Biochemist: The target is a bacterial GGDEF domain-containing protein, with this sequence: MAQIANLECFKLLIKHEIGELKRIKKDLNLDEHIPGVDNFSIVLLYSEFSLKDYLQSVVSSMRASDIIATLDNFILCLLPGTDKEGGIHLAEGIKDFLGERGYYIVITYPEDGSSYEELMASLELYSSSKGKRVPAL

The starting minibinder is: NNEEAILLEAILEMQRHDYGRLDAYLQEKAKRKGVSGKTRADIERRIAKLREMAENIEDSDVILAARKEVKKMID

Here is the predicted structure of the unmutated complex.
Amino acid sequence: MAQIANLECFKLLIKHEIGELKRIKKDLNLDEHIPGVDNFSIVLLYSEFSLKDYLQSVVSSMRASDIIATLDNFILCLLPGTDKEGGIHLAEGIKDFLGERGYYIVITYPEDGSSYEELMASLELYSSSKGKRVPAL
Amino acid sequence: NNEEAILLEAILEMQRHDYGRLDAYLQEKAKRKGVSGKTRADIERRIAKLREMAENIEDSDVILAARKEVKKMID
């Protein structure tokens, strides 16, 4: 089951994973894209309902390498080794529990950015284009 | 049970996951039909290096730097 982190630690873990993926490939002299290894997804979920009732079910359904943070009615998921399609698949599996006004956004390294700042800029762009609120990261 | 220990365990689990998936990828690559003996030997050297890195995961420079940063956040 996933680890629960506060928001500051969640942000640190994103920055760490970017650095780790670059370091591992450099140390092994690998310059090719490795699907399912050299990527990760961030899934942001907004629930119109209180998280109290189902957060543990979400945590229990996820891998030990996955990280979850919460802020108000948002669930933030860090999914190492998960591409965008995989992140969407997870979000779609949870979508019916978020309520009619619930929504999700999936940001994937490196597709949506090659740095923490670029990934956050992509999150903000998705937020603006869809008119959906996101927490400050 | 303190935040430092929990965060460092999360970092280690993420790294173990990354190493495990790469190991599986390299093993599958080495088994592909038509792979030359030279190419297979090169892949096996990378697997050996990867496993050495995994054995030292808690002492890696990246983990040591992360420990220092986490400690600053908690203090």

Structural biologist: All structures and binding effects here are computational predictions, not experimental measurements.

Biochemist: The first trial is L7E+Y19E, on the binder's first helix. Leu7 packs against target Cys9 and Leu13, while Tyr19 hydrogen-bonds to target Arg23 and touches Ile24. What is the expected effect?

Structural biologist: It is expected to diminish binding greatly, and the model cannot place the binder reliably. Putting charges against hydrophobic surface is probably costly, though either mutation could be responsible. The starting design remains the parent.

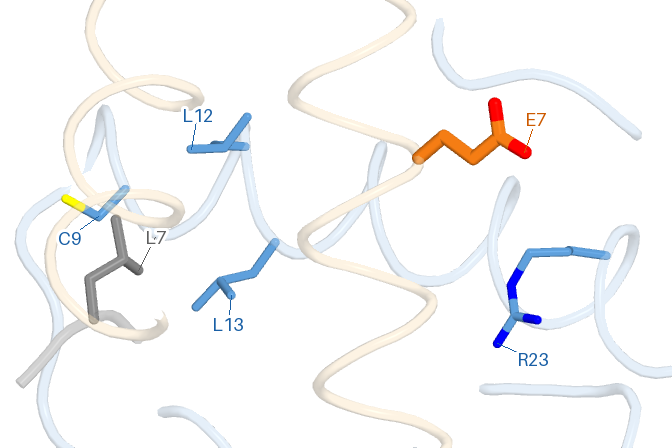
L7E laid onto the parent's pose near target Cys9, Leu12, Leu13 and Arg23, with the old side chain gray, the new one orange and target residues blue. In every panel, a dashed line is a polar contact in that particular model; the description keeps to bonds found in a majority of the models.

Biochemist: Binder Ile11 lies against target Leu13 and His16, and Leu50, on the second helix, against target Leu28. Would I11Q+L50I strengthen the grip?

Structural biologist: No, the predicted grip weakens, so we keep the parent. Both new residues retain those partners, while binder Met53 loses target Asp27. Glutamine's polarity or isoleucine's different branching may fit less well, but the contacts don't settle it.

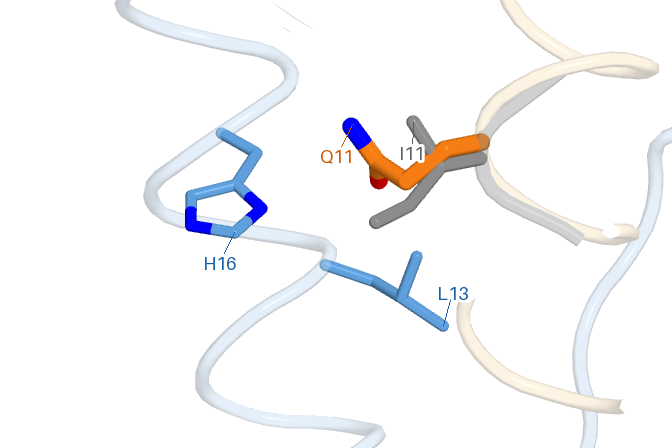
I11Q with target Leu13 and His16.

Biochemist: Binder Glu3 grazes target Asn6, and Met73, on the third helix, touches target Glu8, Cys9 and Leu12. True or false: E3D+M73I binds less well than the parent.

Structural biologist: False, it is predicted to bind about as well, and is not adopted. Asp3 has no lasting contact and Ile73 reaches only Leu12, which suggests the lost contacts contribute little.

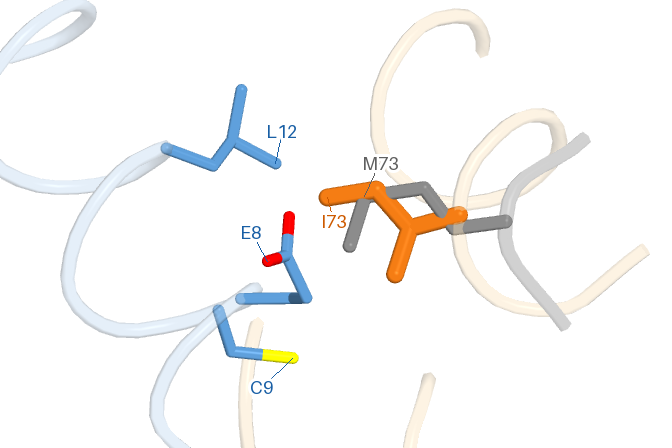
M73I with target Glu8, Cys9 and Leu12.

Biochemist: Is H17F+E69W favourable? Binder His17 rests on Ser65 in a target loop, and Glu69, on the third helix, on target Leu12.

Structural biologist: Yes, it is predicted to be favourable, and becomes the parent. Phe17 covers target Arg63, Ser65 and Pro80, while Trp69 spans Leu12 and His16. A few neighbouring contacts shift too. The larger rings plausibly bury more surface, and tryptophan suits a leucine neighbour better than glutamate does, but their contributions can't be separated.

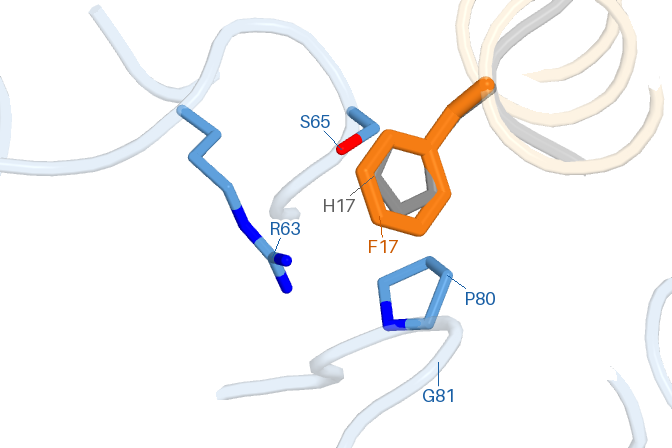
H17F with target Arg63, Ser65, Pro80 and Gly81.

Biochemist: In this parent, binder Ile11 touches target His16, and Leu22 sits among target Leu28, Leu30, Ile34 and Val37. Is I11S+L22M beneficial, detrimental or neutral?

Structural biologist: Neutral in the prediction, so the parent stands. Ser11 only brushes target Leu13, while Met22 keeps the whole hydrophobic cluster and adds Ile24. Either position 11 tolerates a small polar residue, or the flexible methionine makes up for it.

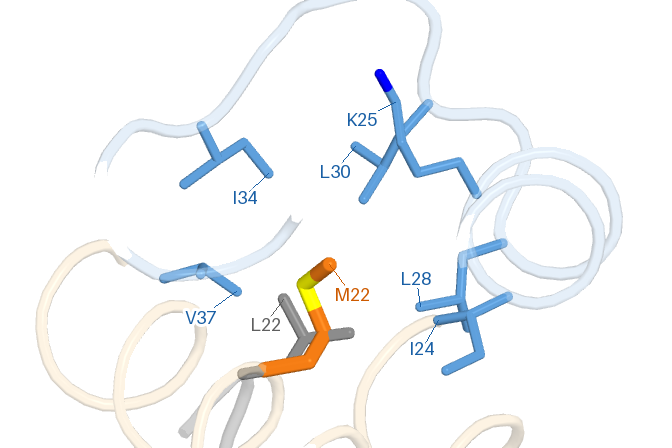
L22M with target Ile24, Leu28, Leu30, Ile34 and Val37.

Biochemist: Binder Gln15 packs against target Glu20 and hydrogen-bonds to it. Before I order Q15E, does it hurt binding?

Structural biologist: Yes, predicted binding suffers, and we leave it out. Glu15 hydrogen-bonds to target His16 instead, but sets a negative charge beside Glu20. Trading a hydrogen-bond donor for repulsion is the likely cost in this parent.

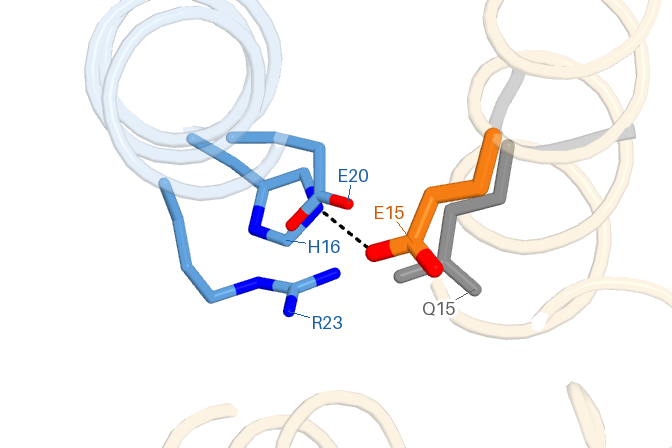
Q15E with target His16, Glu20 and Arg23.

Biochemist: What should I expect from M14Q? Binder Met14 contacts target Glu17 and the strand residues Leu78 and Pro80.

Structural biologist: Expect diminished binding, so methionine stays. Gln14 holds on to Pro80 alone. Although similar in length, its amide is probably a poor substitute for a nonpolar side chain reaching toward Leu78.

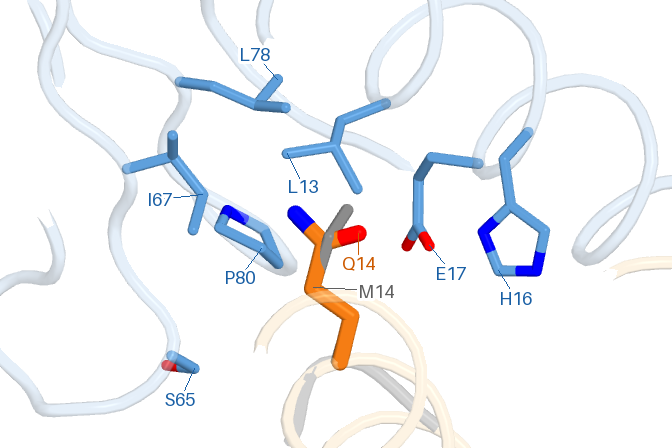
M14Q with target Leu13, Glu17, Ile67, Leu78 and Pro80.

Biochemist: Binder Glu13 leans on Ala64 in a target loop. Would E13M tighten the grip?

Structural biologist: No, the predicted grip is far weaker, with no dependable bound arrangement, and the parent is unchanged. Glutamate's modest contact doesn't explain so large a drop.

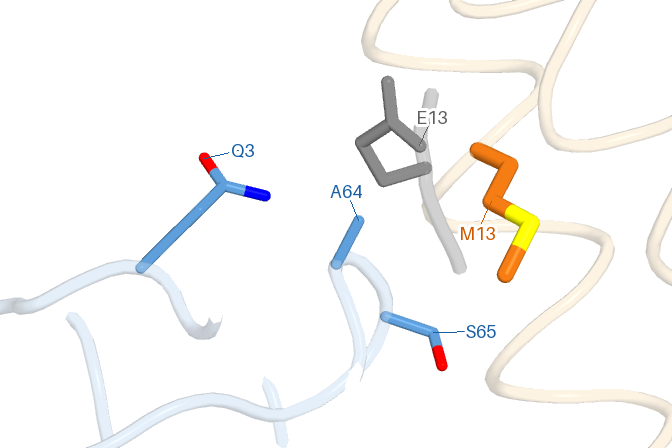
E13M laid onto the parent's pose near target Gln3, Ala64 and Ser65.

Biochemist: Binder Leu7 now nestles against target Cys9, Leu12 and Leu13, and Leu50 touches target Leu28. True or false: L7F+L50Y binds less well.

Structural biologist: True, far less well by prediction, so both leucines stay. The model finds no convincing way to seat this binder. Aromatic rings may be too bulky at one or both sites, so hydrophobicity alone seems insufficient.

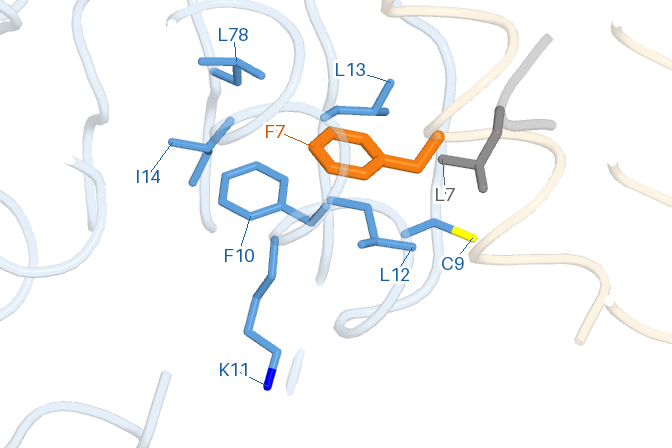
L7F laid onto the parent's pose near target Cys9, Leu12 and Leu13.

Biochemist: Is L7I+D18N a favourable change? Leu7 has those same three partners, and binder Asp18 sits close to the similarly charged target Glu17.

Structural biologist: No, it is predicted to be unfavourable and is dropped. Asn18 replaces the repulsion with a hydrogen bond to Glu17, but Ile7 keeps only Cys9. Isoleucine branches nearer the backbone, and losing both target leucines may outweigh any gain at position 18.

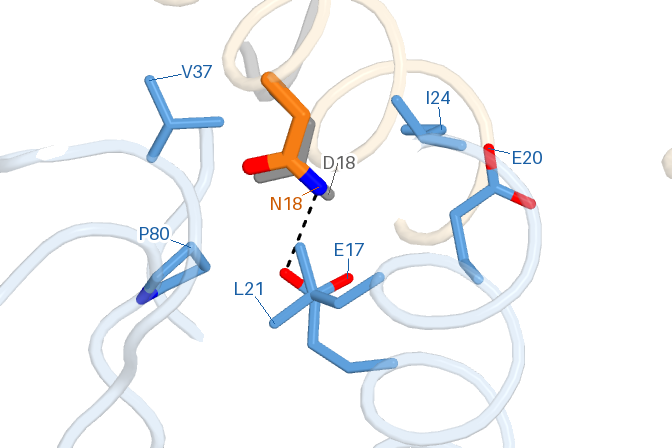
D18N with target Glu17, Glu20, Leu21 and Ile24.

Biochemist: Take binder Asp18 again, beside target Glu17. Which label fits D18R: beneficial, detrimental or neutral?

Structural biologist: Beneficial, the prediction says, and this is the new parent. Arg18 forms a salt bridge with Glu17 and lies along target Leu21 and Ile24. Binder Arg21 gains a hydrogen bond to the backbone of target Gly81, though binder Tyr19 loses its contacts. This single mutation probably helps by turning repulsion into attraction while its long stem adds packing.

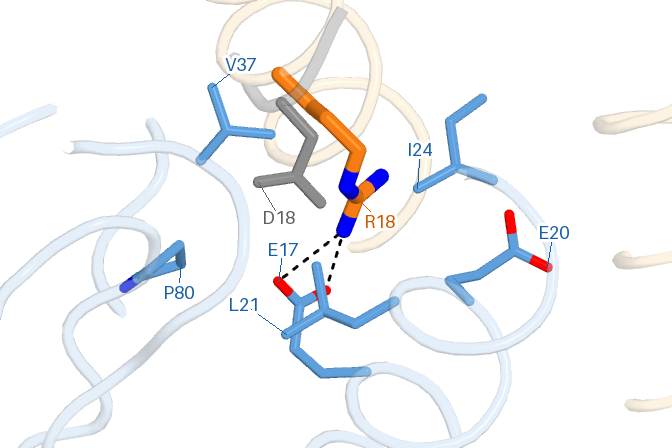
D18R with target Glu17, Glu20, Leu21 and Ile24.

Biochemist: Binder Ala10 touches target Leu13, and Arg46, on the second helix, hydrogen-bonds to the backbone of target Leu28. Would ordering A10L+R46Y cost me binding?

Structural biologist: Yes, predicted binding suffers badly, so we pass on it. Leu10 adds target Gln3, but binder Glu3, Ile6 and Ile11 each lose a contact. Tyr46 touches Leu28 without the hydrogen bond. Crowding at position 10, the missing bond, or both could be responsible.

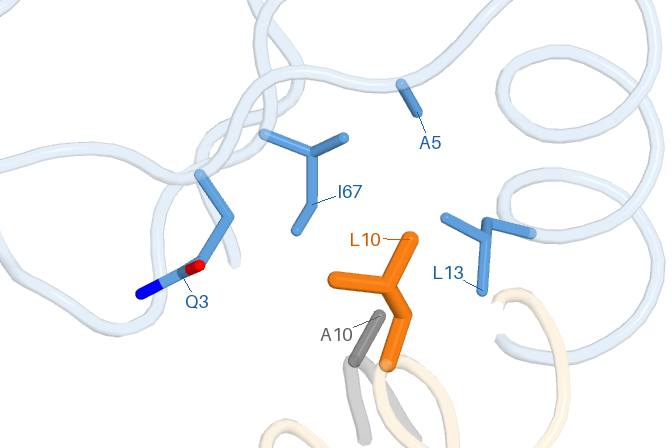
A10L with target Gln3, Ala5, Leu13 and Ile67.

Biochemist: Binder Glu13 rests on target Ala64, and Lys29 forms a salt bridge with target Glu32. What is the expected effect of E13A+K29L?

Structural biologist: Essentially no effect is expected, and the parent stays. Ala13 only skims target Gln3, Ala64 and Ser65, and Leu29 hardly reaches Glu32. The salt bridge appears dispensable, perhaps because water competes for such charges.

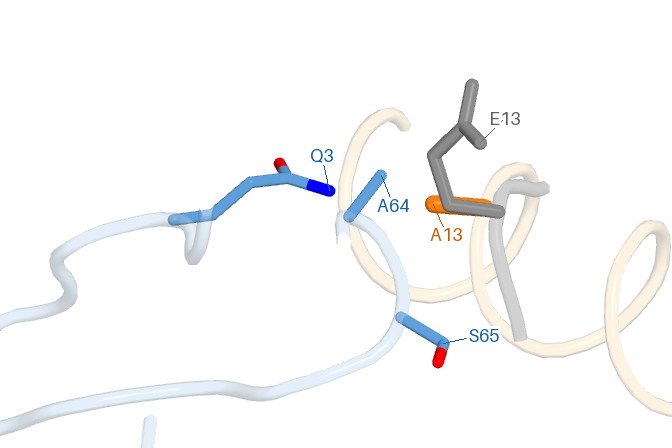
E13A with target Gln3, Ala64 and Ser65.

Biochemist: Would E13Q+V62N strengthen the hold? Besides Glu13 on Ala64, that changes binder Val62, on the third helix against target Arg23.

Structural biologist: No, predicted binding stays roughly where it was, and neither is kept. Gln13 still touches Ala64, while Asn62 has no persistent partner. Position 13 apparently needs neither charge nor length, which leaves the methionine result unexplained.

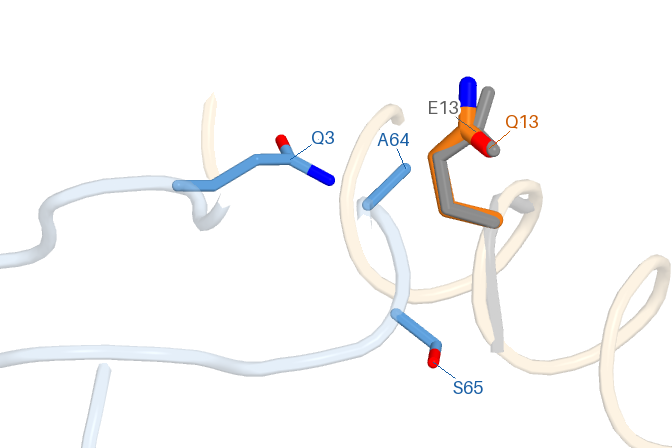
E13Q with target Gln3, Ala64 and Ser65.

Biochemist: Binder Glu9 grazes target Gln3, and Lys29 pairs with target Glu32. True or false: E9H+K29R binds less well than the parent.

Structural biologist: False, it is modelled to bind about equally, so nothing carries forward. His9 hydrogen-bonds to Gln3 and Arg29 preserves the salt bridge. An extra polar contact may only repay the cost of displacing water.

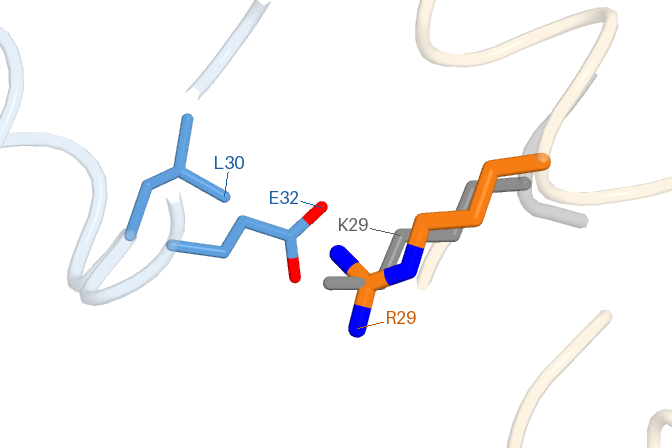
K29R with target Leu30 and Glu32.

Biochemist: Binder Gln15 hydrogen-bonds to target Glu20, while Asp23, also on the first helix, has no regular contact with the target. Is Q15E+D23L favourable?

Structural biologist: Yes, it is predicted to be favourable, and both are carried forward. Glu15 packs against Glu20 despite their like charges, and Leu23 makes no steady contact. Binder Tyr19 regains its hydrogen bond to target Arg23, while binder Ile6 and Met14 pick up target Cys9 and Ile67.

Q15E alone lowered predicted binding in an earlier parent. Arg18 may now offset its charge, or Leu23 may stabilize the helix and remove a compensating negative charge. The contacts don't decide this, and neither mutation can take the credit alone.

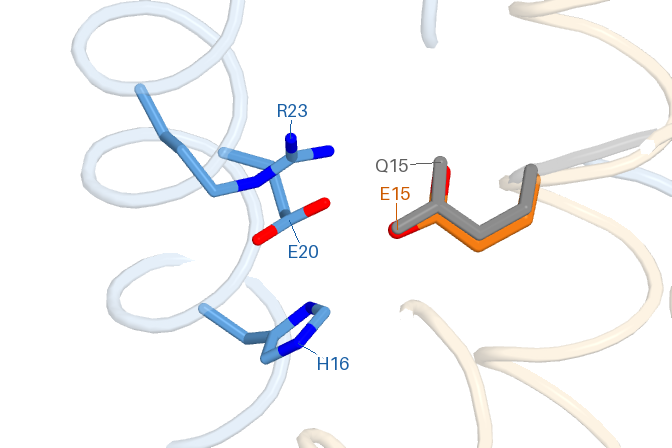
Q15E with target His16, Glu20 and Arg23.

Biochemist: Which design is best overall?

Structural biologist: That last one, carrying Q15E+H17F+D18R+D23L+E69W. It has a confidently modelled interface and is predicted to bind far better than the start. Its sequence is: NNEEAILLEAILEMERFRYGRLLAYLQEKAKRKGVSGKTRADIERRIAKLREMAENIEDSDVILAARKWVKKMID

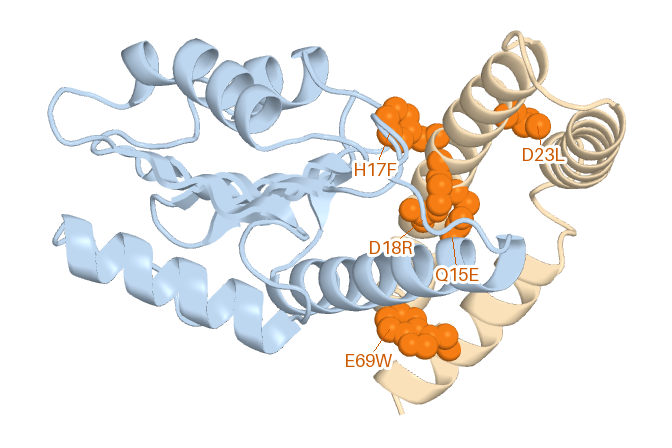
The final complex, with the target pale blue, the binder pale orange and side chains that differ from the start as orange spheres.

Biochemist: What does this target want from a binder?

Structural biologist: The predictions favor a first helix that carries most of the interface. They favor leucine at binder position 7 against target Cys9, Leu12 and Leu13, methionine at 14 near Pro80, and leucine or methionine at 22 against Leu28. Arginine at 18 suits the acidic surface at target Glu17 and Glu20. Phenylalanine at 17 and tryptophan at 69 are favored as a pair, covering target Pro80 and the Leu12 and His16 patch respectively. Binder Ala10, Tyr19, Arg46 and Leu50 are best kept, although each was changed only alongside another residue. Positions 3, 9, 29, 62 and 73 look more forgiving.

The predictions argue against glutamine at 14, methionine at 13 and aspartate at 18. Every variant replacing Leu7 also fared worse, though none changed it alone. Glutamate at 15 is favored only in the design that also has Arg18 and Leu23, so each charge needs to be judged together with its neighbours.